Client: The target is the minor capsid protein from Enterococcus: MLIQKPPKETLIEEFDYREFLGEGDYNKPRYGESIKVKSVRIDRTPKYTFGSQGKQILFNATVFCYVGLTTPLPEFKEQDMLIFDGREHTVVSAAVFKEPYVDQIYSYEIGVI

The starting minibinder is: MSEEEEEEELEIILEKLIYIYYIIWRILESLLKAINSGEIDEEEREILKEIMRELMEILPVLEQLIEEVRRAEEEQ

Predicted starting complex, target first:
């Protein structure tokens, strides 16, 4: 018993993905080969947090990926790179949401800067 | 009621059904996120799951209605 996914018509965007592979010489980040991830939704509404120095950006955008609709579907982790809108975005949060009735992933919500 | 008026009414009905479907799906996803948060206890979790089950049963009914309206519009 799987809960329904959003209408496919709402998943019209895509991004190029590169996995963070650690740091190389001089602590420079290394990334894997670029792959194109299709059928996603990108919410470009910035999210903020409030700290001792006032309002600060938490995410510049949030990317929504749904199992069975988004393809391919890598295992997202912090420091991975997503490329869209002509620039590189760094993953700072990779939330995983699971189905309530079976032990399966439902979706990923990826906060980027 | 002319054929043009019937087609416009069917189109409006279709748009409203799709919108209602989307709203119900948004509620369902919000409940899923609440269950995933780890901030609710087992009793609350079971209550939310019962609500989710009811919403999951409504969505196929809406899908069927949407399909019926689409067919009626196409068979004009």
């Amino acid at each position: 018993m799987l809960i329904q996914k959003p209408p496919k018509e709402t998943l019209i965007e895509e991004f190029d993905y590169r996995e963070f592979l650690g740091e190389g010489d001089y602590n420079k980040p290394r990334y894997g080969e670029s792959i194109k991830v299709k059928s996603v939704r990108i919410d470009r509404t910035p999210k903020y947090t409030f700290g001792s120095q006032g309002k600060q950006i938490l995410f510049n955008a949030t990317v929504f990926c749904y199992v069975g609709l988004t393809t391919p579907l890598p295992e997202f982790k912090e420091q991975d790179m997503l490329i869209f809108d002509g620039r590189e975005h760094t993953v700072v949060s990779a939330a995983v949401f699971k189905e309530p009735y079976v032990d399966q992933i439902y979706s990923y919500e990826i906060g980027v800067i | 009621m002319s054929e043009e008026e019937e087609e416009e009414e069917l189109e409006i009905i279709l748009e409203k059904l799709i919108y209602i479907y989307y709203i119900i799906w948004r509620i369902l996803e919000s409940l899923l996120k609440a269950i995933n948060s780890g901030e609710i206890d087992e009793e609350e979790r079971e209550i939310l799951k019962e609500i989710m089950r009811e919403l999951m049963e409504i969505l196929p009914v809406l899908e069927q209605l949407i399909e019926e309206v689409r067919r009626a519009e196409e068979e004009q």

Consultant: All structures and binding outcomes here are computational predictions, not measurements.

Client: What does L32K do? Binder L32 rests against target I3, F97 and Y106.

Consultant: Predicted affinity falls sharply, and no reliable binding arrangement emerges. Lysine probably brings a charge into a hydrophobic patch with nothing to compensate for it.

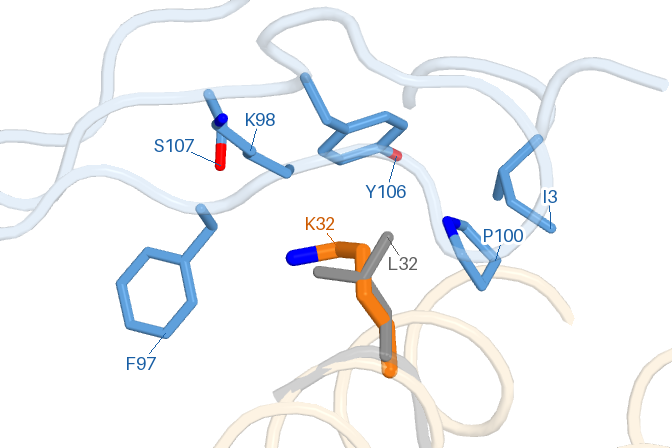
L32K, with the old side chain gray, the new one orange, and target residues including I3, F97 and Y106 blue. Here and below, any dashes link polar atoms that lie close in one sampled model; a bond that most other predictions lack is treated as absent in the text.

Client: What about Y21E/R26L/K49L/M52W? Y21 touches target P7, R26 lies near target R41, K49 meets target P100 and Y101, and M52 meets target I3 and P100.

Consultant: This variant is expected to reduce affinity greatly, and its placement is uncertain. Losing the tyrosine ring or crowding in a tryptophan could be responsible, but the swaps cannot be separated here.

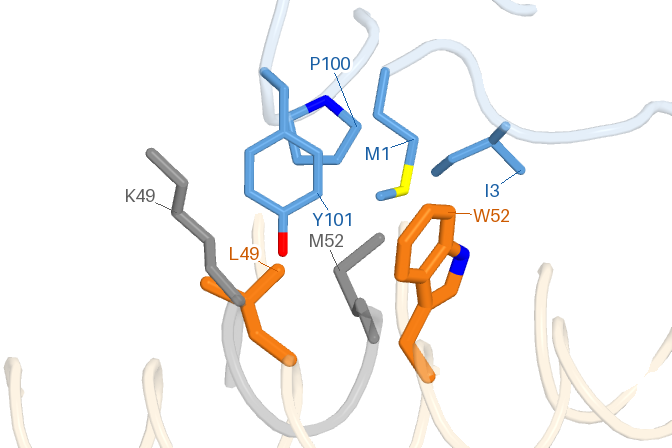
M52W and K49L beside target M1, I3, P100 and Y101.

Client: And L28F/N36T/R45L/L59F? L28 contacts target I3, N36 meets target F97 and the K98 backbone, R45 grazes target P100, and L59 touches target Q4.

Consultant: Predicted affinity drops steeply. Both phenylalanines reach target Q4, but T36 and L45 hold no lasting contact, and packing against target F97 and Y101 thins. The lost N36 hydrogen bond and the added bulk may both contribute.

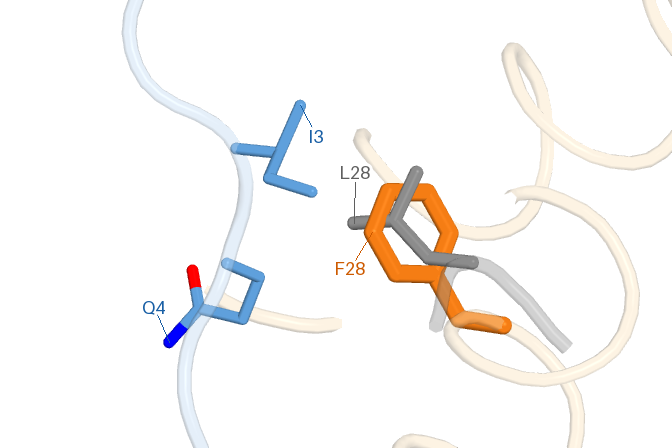
L28F beside target I3 and Q4.

Client: How does L28I/M56F/L59S/P60I fare? L28 touches target I3, M56 meets target M1, I3 and Q4, and L59 contacts that glutamine, which P60 only brushes.

Consultant: A large loss of affinity is expected. S59 hydrogen-bonds to target Q4, but neither I28 nor F56 packs properly against target I3, and binder W25 loses its bond to the target Q4 backbone. The hold on the target's N-terminal segment seems to loosen.

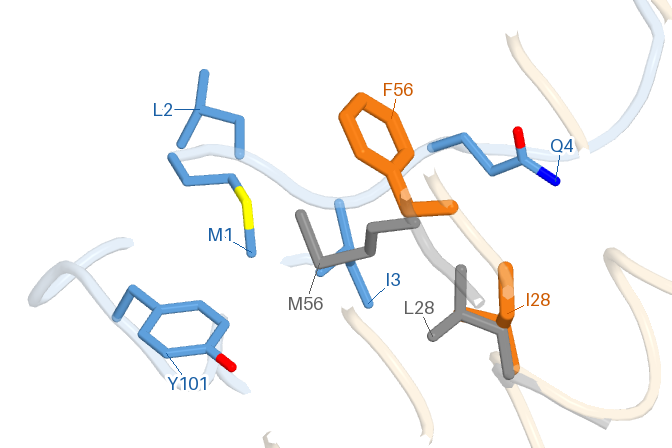
M56F and L28I near target M1, I3 and Q4.

Client: What of K49R? K49 lies against target P100 and Y101, and its backbone hydrogen-bonds to that tyrosine.

Consultant: Predicted affinity falls. Arginine keeps both interactions with target Y101 and leaves P100. Conserving the charge is evidently not enough, though the contacts do not settle the cause.

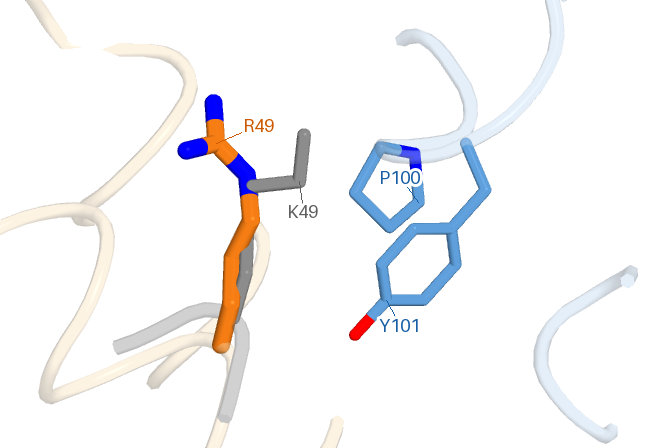
K49R beside target P100 and Y101.

Client: And L59H, where the leucine leans on target Q4?

Consultant: It is expected to reduce affinity. Histidine adds a hydrogen bond to target Q4, but binder W25 and M56 lose theirs to that residue, and binder L28 leaves target I3. The new polar contact apparently costs more than it returns.

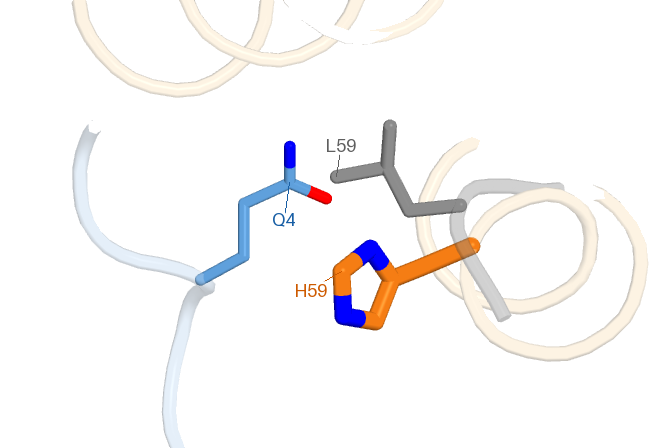
L59H beside target Q4.

Client: R45 only skims target P100. What happens with R45N?

Consultant: Predicted affinity is essentially unchanged. Asparagine makes no stable contact, suggesting that this second-helix position contributes little. The swap is not kept.

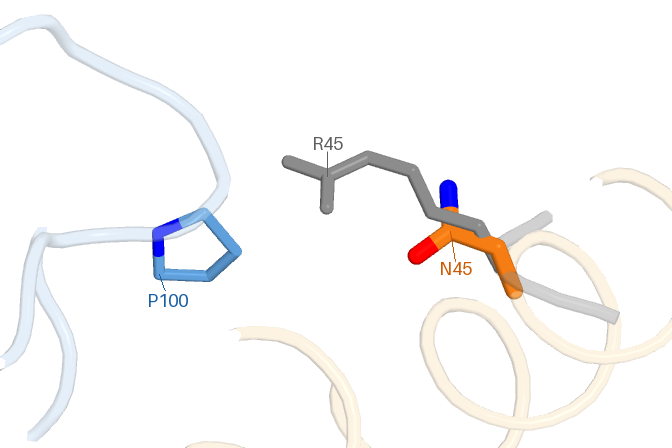
R45N near target P100.

Client: What about R26L alone? R26 sits close to the similarly positive target R41.

Consultant: Expected affinity stays about level. Leucine removes the charge without finding a partner, so any repulsion is probably mild. The starting design remains the template.

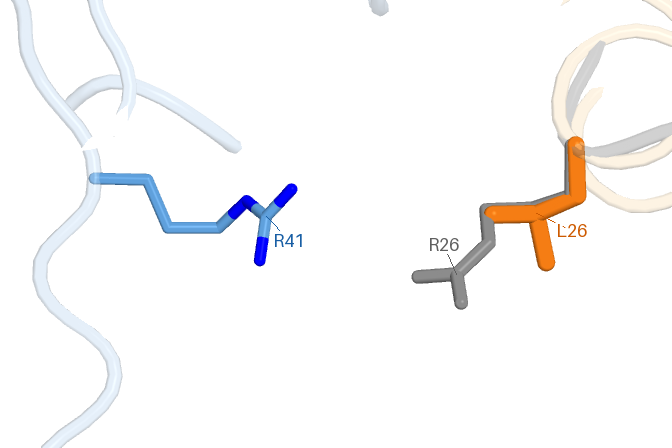
R26L near target R41.

Client: And E29I/K33R/N36F/L59A? E29 hydrogen-bonds to target Y66, K33 pairs with target E109 and touches F97, N36 meets target F97 and K98, and L59 contacts target Q4.

Consultant: Predicted affinity plunges, with no dependable model of the complex. Isoleucine and phenylalanine cannot form the side-chain hydrogen bonds of glutamate and asparagine, a plausible cause, although no swap is isolated.

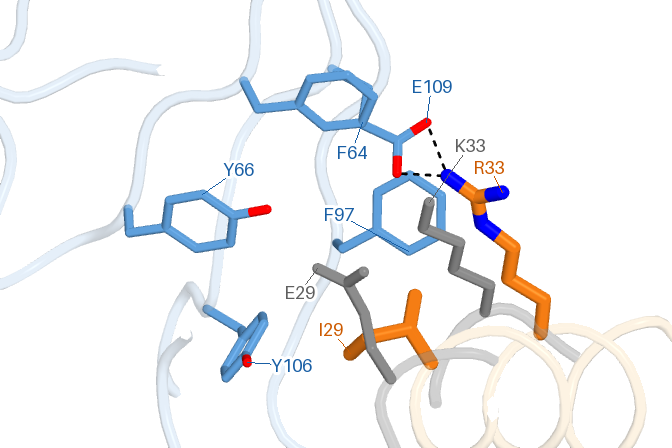
K33R and E29I near target Y66, F97 and E109.

Client: How about L28M/K49L/V61P/Q64D? L28 touches target I3 and K49 meets target P100 and Y101, while binder V61 and Q64 have no regular partner.

Consultant: Predicted affinity rises, and this variant becomes the template. M28 spans target I3 and Q4, and L49 retains both interactions with target Y101. Binder I18 now reaches target P7 and E9, and binder Y21 bonds to the target K5 backbone, though L32 leaves target F97 and M56 loses its bond to target Q4. Flexible methionine may help the first helix settle, but the credit belongs to the set.

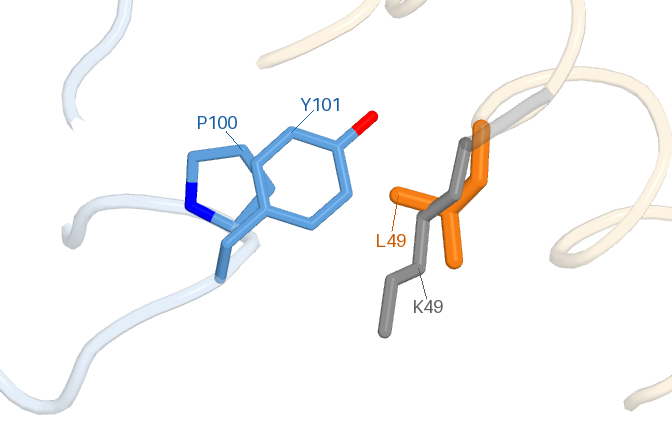
K49L beside target P100 and Y101.

Client: On that template, what does E8K/Y21H/E46K/E75A do? Of these, only Y21 engages the target, at P7 and the K5 backbone.

Consultant: It is expected to reduce affinity substantially. H21 merely grazes target Q4, binder I18 leaves target P7 and E9, and the other new residues make no steady contact. The smaller ring is the likeliest cause, though the charge changes could matter.

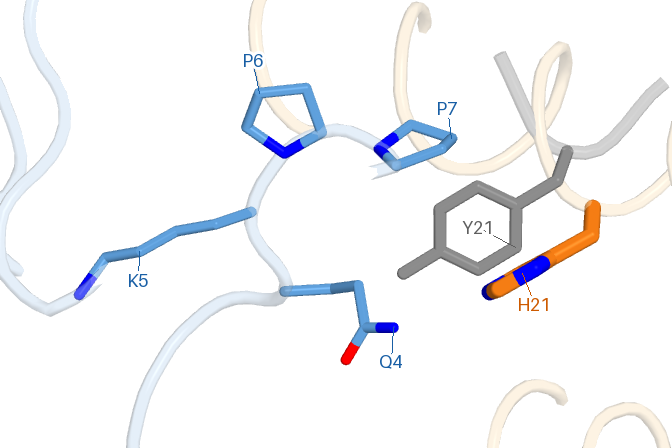
Y21H near target Q4, K5, P6 and P7.

Client: And M28R/N36F/L49F/M56L? M28 touches target I3 and Q4, N36 target F97 and K98, L49 target Y101, and M56 target M1, I3 and Y101.

Consultant: Predicted affinity falls a long way. The binder sits differently, with R28 bonding to the target Q4 backbone, F36 against target P100 and Y101, and F49 and L56 disengaged. Added charge and bulk may be incompatible with the previous fit.

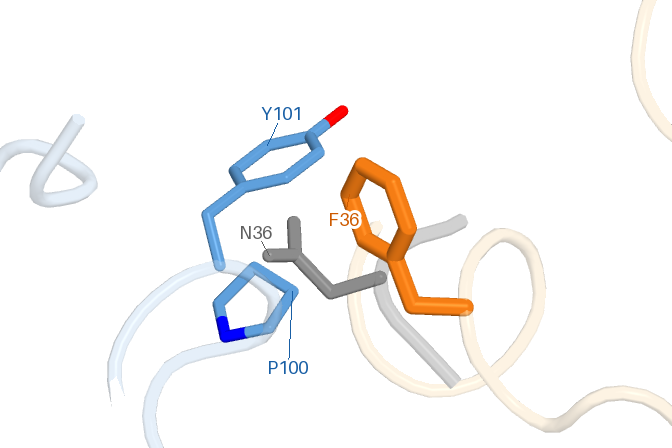
N36F near target P100 and Y101, with the old binder superimposed on the new pose.

Client: What about E29D/L49I/L59K/R70E? E29 bonds to target Y66, L49 meets target Y101, L59 touches target Q4, and R70 forms a salt bridge with target E9, near K8.

Consultant: Expected affinity is far lower, and no convincing complex emerges. Aspartate may be too short to reach target Y66, and E70 could repel target E9, but neither explanation is tested alone.

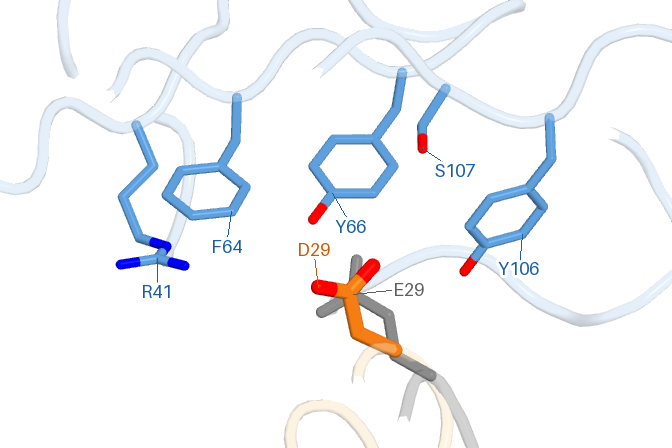
E29D near target R41, Y66 and Y106.

Client: And M56K? The methionine nestles against target M1, I3 and Y101.

Consultant: Predicted affinity declines. Lysine touches target M1 and L2 and bonds to the latter's backbone, but gives up I3 and Y101. Binder Y21 also loses its bond to target K5. Hydrophobic packing seems worth more here than the new bond.

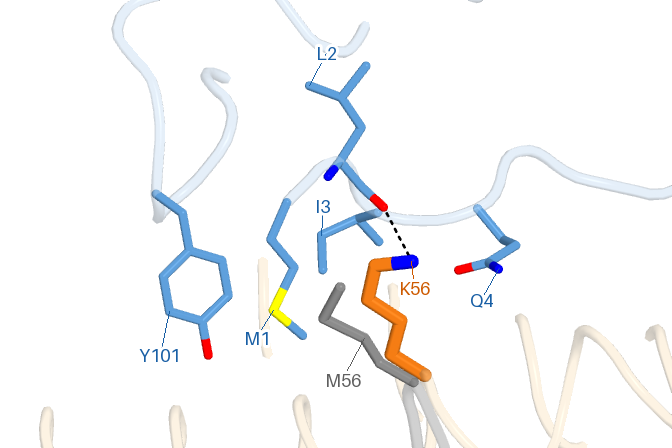
M56K among target M1, L2, I3 and Y101.

Client: What does P60E do? In the template, P60 rests on target Q4.

Consultant: It is expected to enhance affinity, and it joins the template. Glutamate itself hardly contacts target Q4, but binder M56 now packs against that residue and regains its backbone hydrogen bond to it, while binder R70 reaches target K8. Removing a proline may relax the second helix and position other residues better.

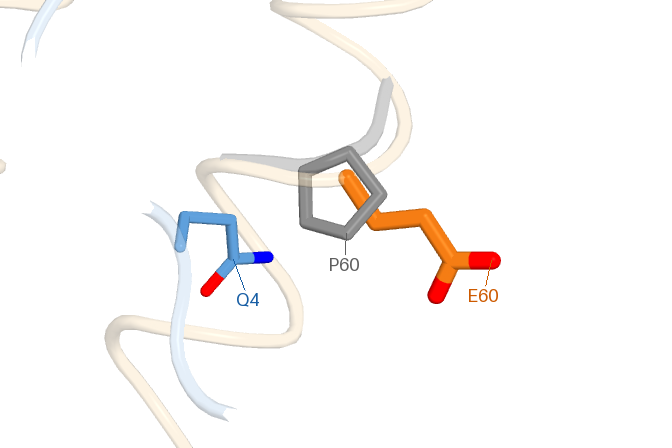
P60E beside target Q4.

Client: How does L32I/K33L/L59Y/R70K fare? L32 touches target I3, P100 and Y106, K33 target F97 and E109, L59 target Q4, and R70 target K8 and E9.

Consultant: Predicted affinity falls heavily. Y59 still meets target Q4 and L33 target F97, but I32 misses target P100, and the salt bridges to target E109 and E9 vanish. Binder I18 and Y21 lose contacts too. Lost charge pairing and poorer packing probably combine.

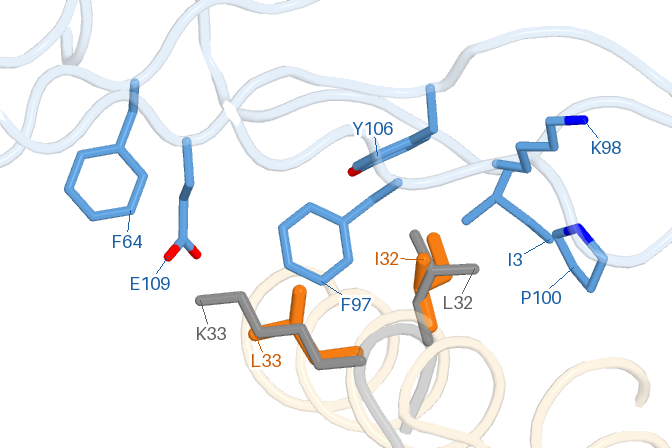
L32I and K33L near target I3, F97, P100, Y106 and E109.

Client: And E63D? E63 makes only glancing contact with target Q4.

Consultant: Predicted affinity hardly moves. The shorter aspartate has no persistent contact, suggesting that the original one matters little. The template stays as it is.

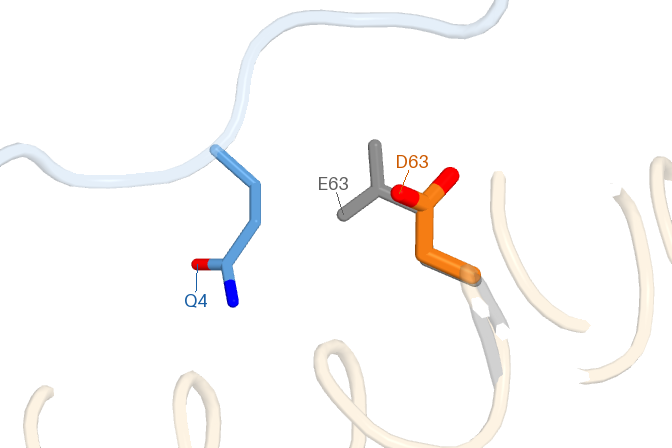
E63D near target Q4.

Client: Which design is best overall?

Consultant: The one carrying L28M/K49L/P60E/V61P/Q64D, with predicted affinity far above the start: MSEEEEEEELEIILEKLIYIYYIIWRIMESLLKAINSGEIDEEEREILLEIMRELMEILEPLEDLIEEVRRAEEEQ

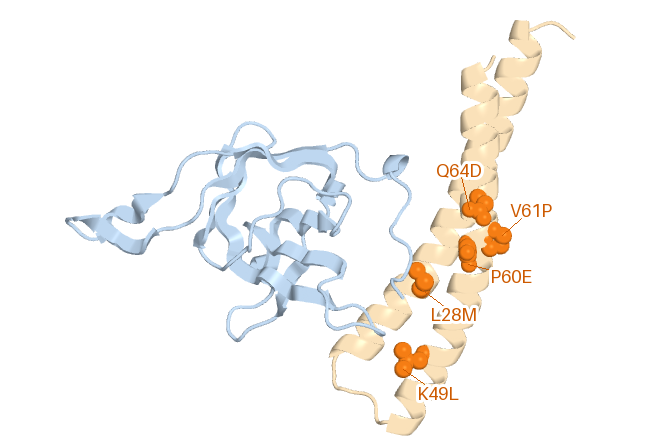
The whole final complex, with the target pale blue, the binder pale orange and the changed side chains as orange spheres.

Client: What does this target want from a binder?

Consultant: The predictions favor hydrophobic packing around the target's N-terminal segment and its P100, Y101 and Y106. On the binder's first helix, I18, Y21 and Y22 cover target P7, while W25 bonds to target Y106 and the Q4 backbone, although I18, Y22 and W25 are never swapped. Nonaromatic hydrophobic side chains suit the middle: binder M28, L32, M52 and M56 surround target I3, with L49 on target Y101 and L59 on target Q4.

Around these, the favored design keeps binder E29 for target Y66, N36 for the target K98 backbone, and positive K33 and R70 for target E109 and E9. Glutamate is preferred over proline at binder position 60, while 26, 45 and 63 tolerate the single swaps tried.

The predictions disfavor lysine at binder positions 32 and 56, arginine at 49 and histidine at 59. Combined swaps also warn, less specifically, against adding aromatic bulk to the middle, replacing binder Y21 or stripping away those polar partners.